# Side-chain replacements in a minibinder against exodeoxyribonuclease 7 small subunit

The target was the exodeoxyribonuclease 7 small subunit from Chloroflexota.

Target sequence: MEQKNVETLTFEEALAELENIVAQLEAGELTLENSLSLFERGQQLAQRCNTQLETASLRIEQLTADGEMIELPSP

Starting binder sequence: SAEELRRAFEEAQRVYRDLDERLRTGVGITDEEVRRLMSMVARLVYEPARTGSPLAPDIAELIKNEADLVKRAM

Predicted complex (target, then binder):
């Protein structure tokens, strides 16, 4: 499998692949077409990471709202 | 660090503006220059994701502008 669907990756897997893509782009050894393909994949990975973070933040906010007593670490 | 990210953004934006102007005026740009811009923007995408930070609107706009530029260059 050369590439997995972005939607199936865990957050850590997506970050690791994104870091690898950045390293390949910075190395400058690819053709423009291959660089574009990696860049597009990188943007999908970043969007995946942001979506997962946003979903986790919403769940935390929902738990906090339900629990009220667990408002903030700082009063 | 936020200072490093801001500095990287400003440099990438400078490079984008130069390449965009050159494309618009017919001067031409090289594949290496386009790849360099892509790598700079990729770092701006990676760092907020790594730190769990939201993507700043200015960076998001640069990402969209860079994608458009790459398509015009290809």
């Amino acid at each position: 499998m050369e590439q997995k669907n972005v939607e199936t990756l865990t957050f850590e897997e997506a970050l690791a692949e994104l870091e690898n893509i950045v390293a390949q782009l910075e190395a400058g050894e690819l053709t423009l077409e291959n660089s574009l393909s990696l860049f597009e994949r990188g943007q999908q990975l970043a969007q995946r990471c942001n979506t997962q973070l946003e979903t986790a933040s919403l769940r935390i906010e929902q738990l906090t709202a339900d629990g009220e007593m667990i408002e903030l670490p700082s009063p | 660090s936020a200072e490093e990210l801001r500095r990287a953004f400003e440099e990438a934006q400078r490079v984008y503006r130069d390449l965009d102007e050159r494309l618009r005026t017919g001067v031409g740009i090289t594949d290496e220059e386009v790849r360099r811009l892509m790598s700079m923007v990729a770092r701006l995408v990676y760092e907020p994701a790594r730190t769990g930070s939201p993507l700043a609107p200015d960076i998001a706009e640069l990402i969209k502008n860079e994608a458009d530029l790459v398509k015009r260059a290809m």

Every structure and every effect on binding described here was predicted by computation, not measured.

## Round 1: M38->W

The binder's M38, on helix 2, lay against the target's S35, L36 and F39. Replacing it with tryptophan was predicted to weaken binding relative to the starting design. The variant could not be placed reliably on the target, so its contacts were unknown. A rigid double ring may have been too bulky for a space that suited flexible methionine.

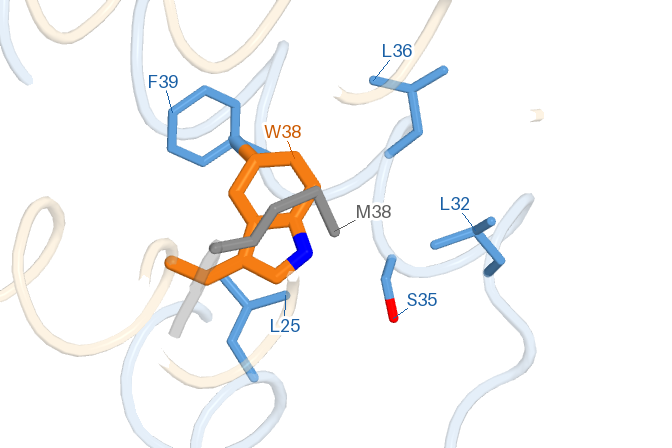
M38->W, with the old side chain in gray, the new one in orange, and target residues L25, L32, S35, L36 and F39 in blue. Only one of the repeated predictions is pictured each time, with dashes for its possible hydrogen bonds; the description keeps to bonds found in a majority of the models.

## Round 2: M38->F

Phenylalanine was tried next in place of the same methionine, beside target S35, L36 and F39. This also gave a predicted loss, leaving the starting sequence as the working design. Again, no trustworthy arrangement of the complex emerged. Since phenylalanine is thoroughly hydrophobic, the result suggested that shape or flexibility mattered here as well as nonpolar character.

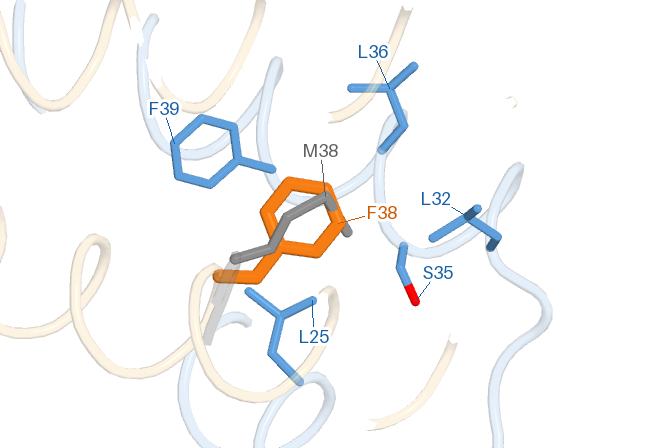
M38->F, shown with the target's L25, L32, S35, L36 and F39.

## Round 3: R35->K

R35, on binder helix 2, formed a hydrogen bond to the backbone of target L30 and touched L32 and S35. Changing it to lysine was predicted to strengthen binding greatly, and this variant became the working design.

K35 kept those contacts and added a hydrogen bond to the backbone of target G28. Both G28 and L30 lay in a loop, where carbonyl oxygens are often free to accept hydrogen bonds. Lysine's compact ammonium group probably fitted between them better than arginine's broad, flat end, while carrying the same charge.

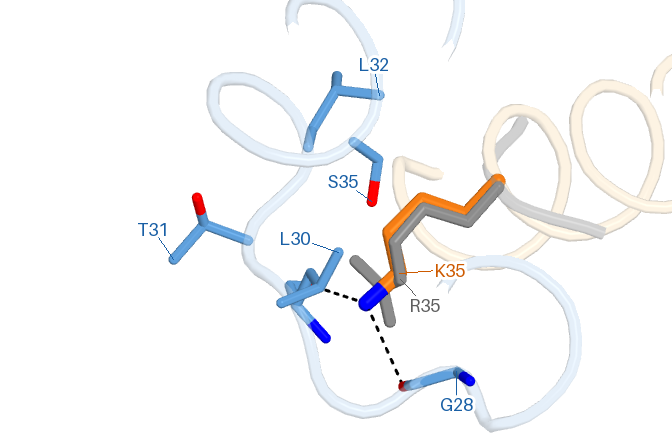
R35->K beside target residues G28, L30, T31, L32 and S35.

## Round 4: S39->M

Methionine replaced the binder's S39, a helix 2 residue resting against target L25 and E26. The predicted loss was large, and serine stayed. There was no dependable model of the bound variant to inspect. One plausible reading was that the helices approached too closely here to admit a long side chain.

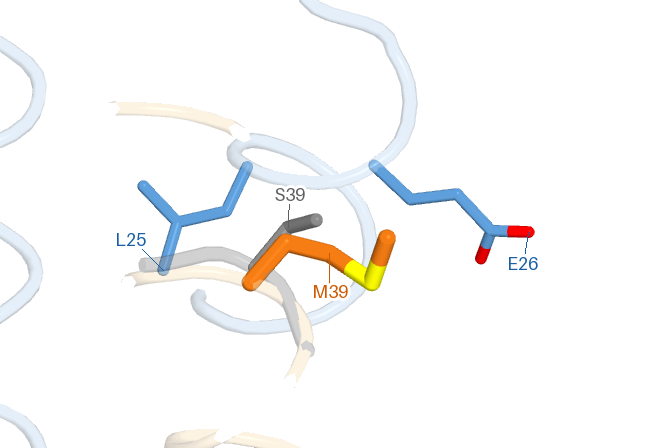
S39->M with the target's L25 and E26.

## Round 5: K64->N

K64, on binder helix 3, had no consistent contact with the target. Its replacement with asparagine brought a predicted gain, so N64 joined K35 in the working design. The asparagine made no lasting contact in this round either, leaving the gain unexplained by the interface. Removing a positive charge may have had an indirect effect.

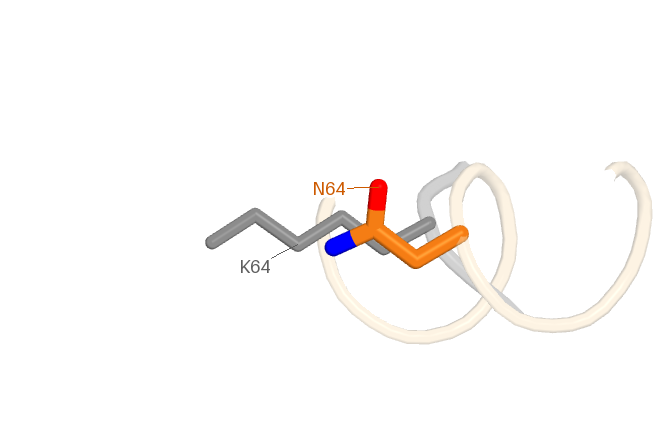
K64->N, with no target residue near enough to be drawn.

## Round 6: D31->L

The binder's D31, on helix 2, touched target L32 and was changed to leucine. Binding was predicted to weaken sharply, and the replacement was dropped. Pairing two leucines might have looked reasonable on paper, but the modelled complex was too uncertain to show whether they met or to explain the loss.

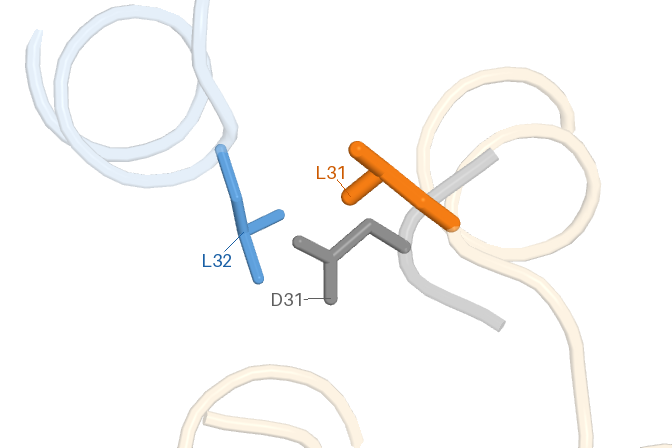
D31->L next to target L32.

## Round 7: D31->R

Arginine then took the place of that aspartate beside target L32, reversing the charge. The result was a large predicted loss, so D31 remained.

R31 still touched L32. Farther along the helix, binder V45 gained contact with target A46, while binder R50 lost contact with target L15. These shifts offered no clear cause, although repulsion from the binder's own K35, one turn away, could have contributed.

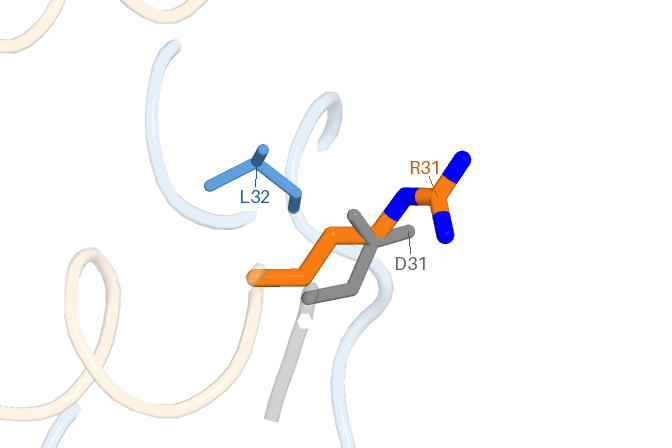
D31->R alongside the target's L32.

## Round 8: M74->H

M74, at the binder's C-terminal end, lay across target L32, E33 and L36. Histidine in its place was predicted to weaken binding substantially and was not kept.

H74 only grazed L32. A hydrogen bond appeared elsewhere, between binder Y46 and target E19, but evidently did not compensate. The shorter, more polar histidine was probably a poor cover for the target's leucines.

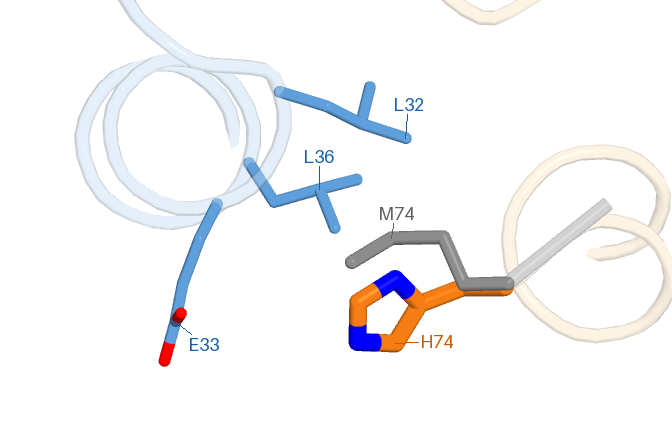
M74->H with target residues L32, E33 and L36.

## Round 9: I63->A

I63, on binder helix 3, made only glancing contact with target Q43. Trimming it to alanine produced a predicted gain, and A63 was carried forward with K35 and N64.

Despite its size, alanine sat against both F39 and Q43 of the target. Binder V45 and A49 picked up target A46 and C49, respectively, and binder Y46 formed a hydrogen bond to target E19, although binder R50 left target L15. Removing a branched side chain may have let the helices settle more snugly against the target.

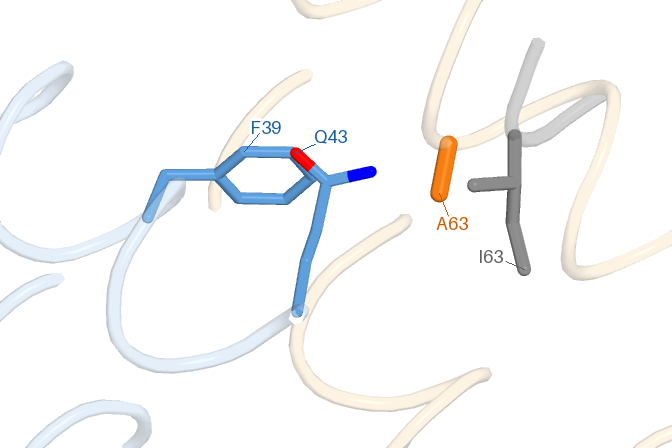
I63->A near the target's F39 and Q43.

## Round 10: P48->A

Alanine replaced P48, which sat in binder helix 2 without any regular target contact. Predicted binding was essentially unchanged, and the working design kept its proline.

A48 also stayed clear of the target. Binder V45 shifted from target A46 to L18 and binder R50 reached target L15, while binder M38 and Y46 lost target L36 and V22, respectively. Alanine usually suits a helix better than proline, but here it seemed only to redistribute contacts.

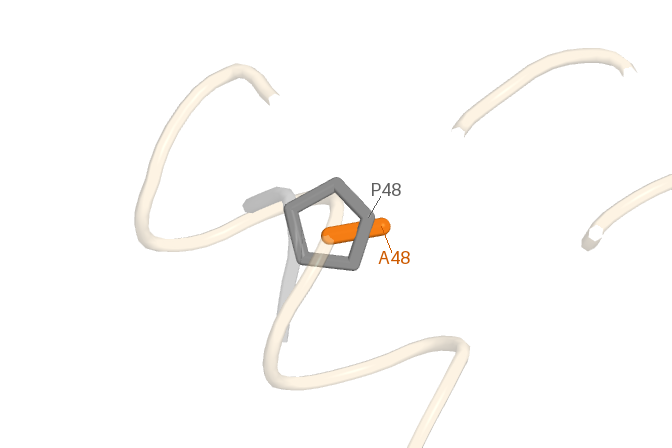
P48->A, with no target residue within drawing range.

## Round 11: Y46->E

Y46, on binder helix 2, spread over target L15, L18, E19 and V22 and formed a hydrogen bond with E19. Exchanging it for glutamate made no appreciable difference to predicted binding, and tyrosine was retained.

E46 still touched L18, E19 and V22, but lost L15 and the hydrogen bond, and put a negative charge near E19. The contacts did not explain why this was tolerated, though the result suggested that an aromatic ring was dispensable.

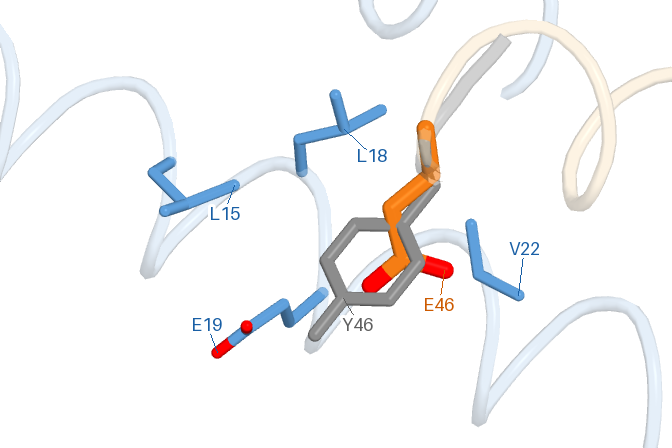
Y46->E among target residues L15, L18, E19 and V22.

## Round 12: V41->F

The binder's V41, a helix 2 neighbor of target F39, became phenylalanine. This was predicted to weaken binding, so valine stayed.

The new ring found no stable partner on the target. Binder A42 lost target F39, and target Q43 lost both its contact with binder A63 and a hydrogen bond that binder N64 made in the working design. New contacts ran from binder K35 to target S35 and from binder P54 to target L53 and E54. The extra bulk probably disturbed the close fit around F39 and Q43.

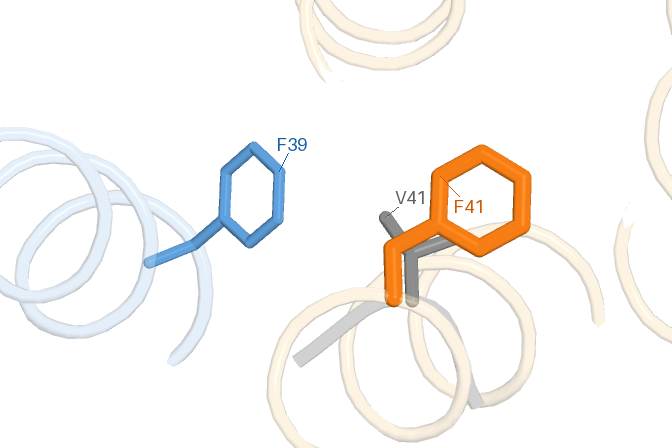
V41->F shown with target F39.

## Round 13: V45->M

V45, on binder helix 2, touched target A46 and was replaced with methionine. Predicted binding stayed about level, and the working design was left alone.

M45 reached target F39, G42 and Q43 as well as A46, and binder R50 gained target L15. However, binder M38 lost target L36, and binder Y46 lost both its contact with target V22 and its hydrogen bond to E19. The wider local reach was apparently offset by these losses.

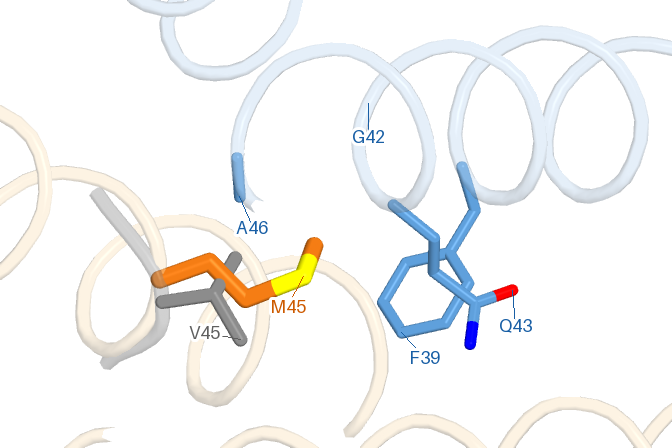
V45->M with the target's F39, G42, Q43 and A46.

## Round 14: R43->L

R43, on binder helix 2, leaned on target V22 and formed a salt bridge with E26. Leucine there gave neither a clear predicted gain nor a loss and was not adopted. L43 merely brushed V22 and E26. The salt bridge may have contributed little overall, as often happens where water competes for the charged groups.

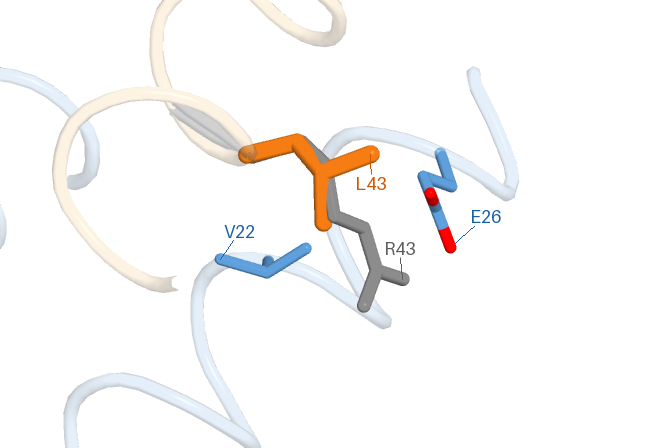
R43->L beside target V22 and E26.

## Round 15: M38->H

Histidine was substituted for binder M38, which still contacted target S35, L36 and F39. A large predicted loss followed, and methionine kept its place.

H38 touched the same residues and even added a hydrogen bond to S35, while binder K71 lost contact with target L36. Together with the tryptophan and phenylalanine results, this suggested that the site accommodated rigid rings poorly. Burying a polar ring beside L36 and F39 probably carried a further cost.

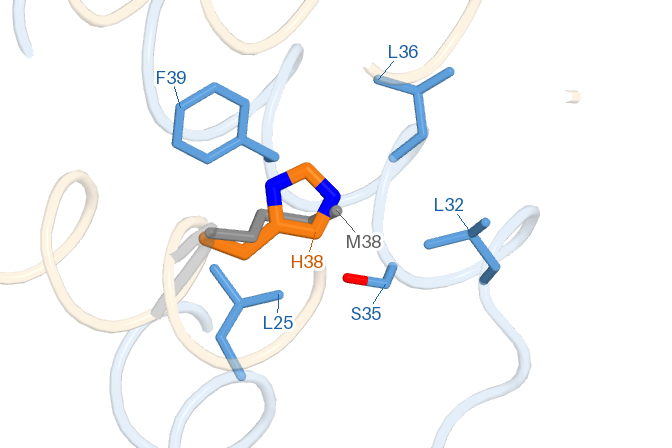
M38->H among the target's L25, L32, S35, L36 and F39.

## Round 16: A49->W

A49, on binder helix 2, sat against target C49. Enlarging it to tryptophan was predicted to weaken binding severely, and the variant was set aside.

W49 contacted target F11, L15, L18, C49 and L53, an inviting hydrophobic patch. Yet binder V45 and Y46 lost target A46 and V22, respectively, and the backbone hydrogen bond between binder L55 and target N50 disappeared. The ring may have acted as a wedge, making its own contacts while displacing its neighbors.

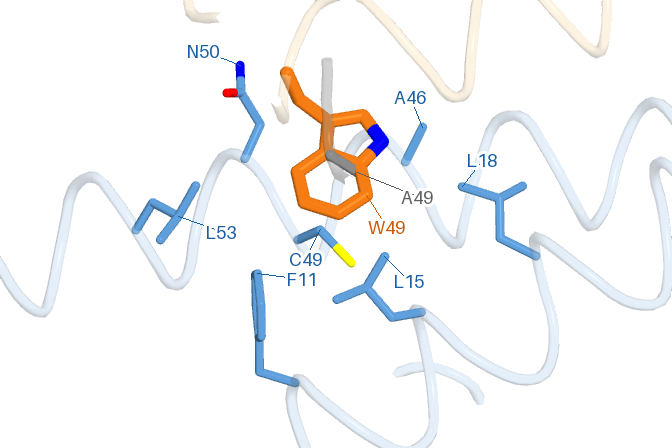
A49->W with target residues F11, L15, L18, A46, C49, N50 and L53.

## Round 17: Y46->F

Phenylalanine replaced binder Y46, removing the hydroxyl from a residue that touched target L15, L18, E19 and V22 and hydrogen-bonded to E19. The predicted loss was large, so tyrosine remained.

F46 kept L18 and V22 but otherwise faced target F39, G42 and Q43. Binder A49 moved from target C49 to A46, binder V45 lost target A46, and binder L55 lost its backbone hydrogen bond with target N50. Binder K35 and R50 gained target S35 and L15, respectively.

Glutamate had been tolerated without the E19 hydrogen bond, so losing that bond alone was an unlikely cause. Perhaps a polar tip, present in both tyrosine and glutamate, kept this side chain from turning inward and unsettling the interface.

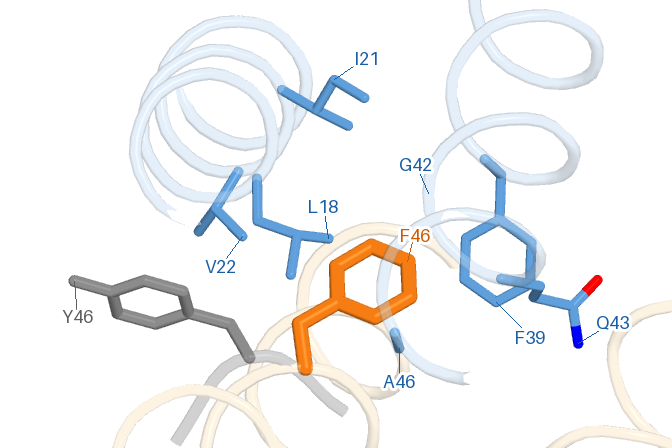
Y46->F shown with the target's L18, I21, V22, F39, G42, Q43 and A46.

## Round 18: M74->F

The binder's terminal M74, by now touching target L32 and E33, was changed to phenylalanine. Predicted binding held roughly steady, and methionine stayed in the working design. F74 kept only the L32 contact. Read alongside the histidine result, this suggested that hydrophobic cover for L32 mattered more than the exact side chain providing it.

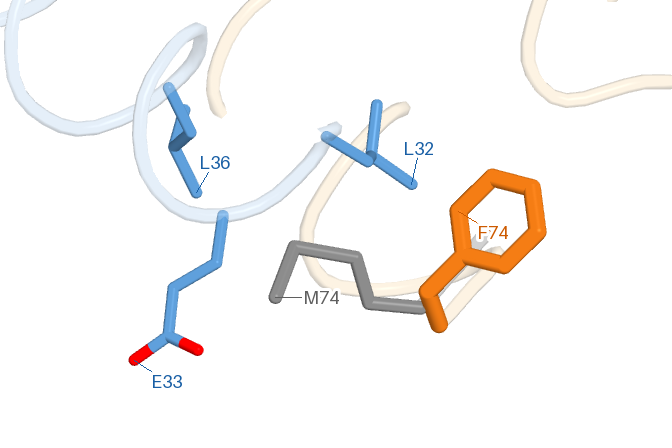
M74->F near target L32, E33 and L36.

## Round 19: D31->L

Leucine again replaced binder D31 beside target L32, this time in a working design containing A63. Binding was predicted to remain about the same, and aspartate was kept.

L31 touched target L32, while binder K35 lost its contact with that residue, possibly an even trade. The same replacement had caused a large predicted loss in round 6. The backgrounds differed only by I63->A, which may have made the interface more tolerant, although the contacts did not show how.

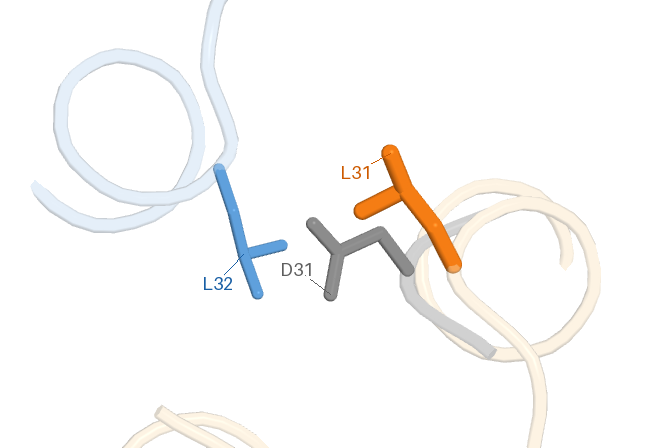
D31->L with the target's L32.

## The final design: R35->K, I63->A and K64->N

The best variant overall was the working design from round 9. It showed a large predicted gain over the start, and its interface was modelled with confidence.

Final binder sequence: SAEELRRAFEEAQRVYRDLDERLRTGVGITDEEVKRLMSMVARLVYEPARTGSPLAPDIAELANNEADLVKRAM

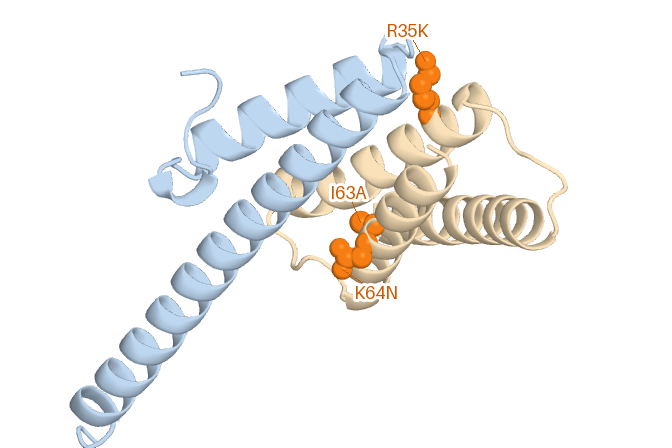
The whole final complex, with the target in pale blue, the binder in pale orange and the side chains that differ from the start as orange spheres.

## What the predictions favored against this target

The predictions favored a close, largely hydrophobic fit over the target's L32, L36 and F39. Binder V34, M38, V41 and A42 supplied it from helix 2, joined by A63, E66, A67 and V70 from helix 3 and the terminal M74. Among the residues compared, flexible methionine did best at binder position 38, compact valine at 41 and alanine at 63. Position 74 accepted either methionine or phenylalanine.

Around that core, the models preferred lysine at binder position 35, bonding to the backbone of target G28 and L30, and asparagine at 64, which reached target Q43 in the final complex. Binder L55 and K71 added a backbone hydrogen bond with target N50 and a salt bridge to target E40, respectively, though neither was varied. Binder position 46 fared best with a polar tip, while 43, 45 and 48 tolerated the replacements tried.

On the binder, the predictions argued against rings at 38, added bulk at 39, 41 and 49, phenylalanine at 46, histidine at 74 and arginine at 31, where leucine was also risky depending on the background. Overall, they favored side chains that preserved the fit of neighboring residues over larger ones that simply touched more of the target.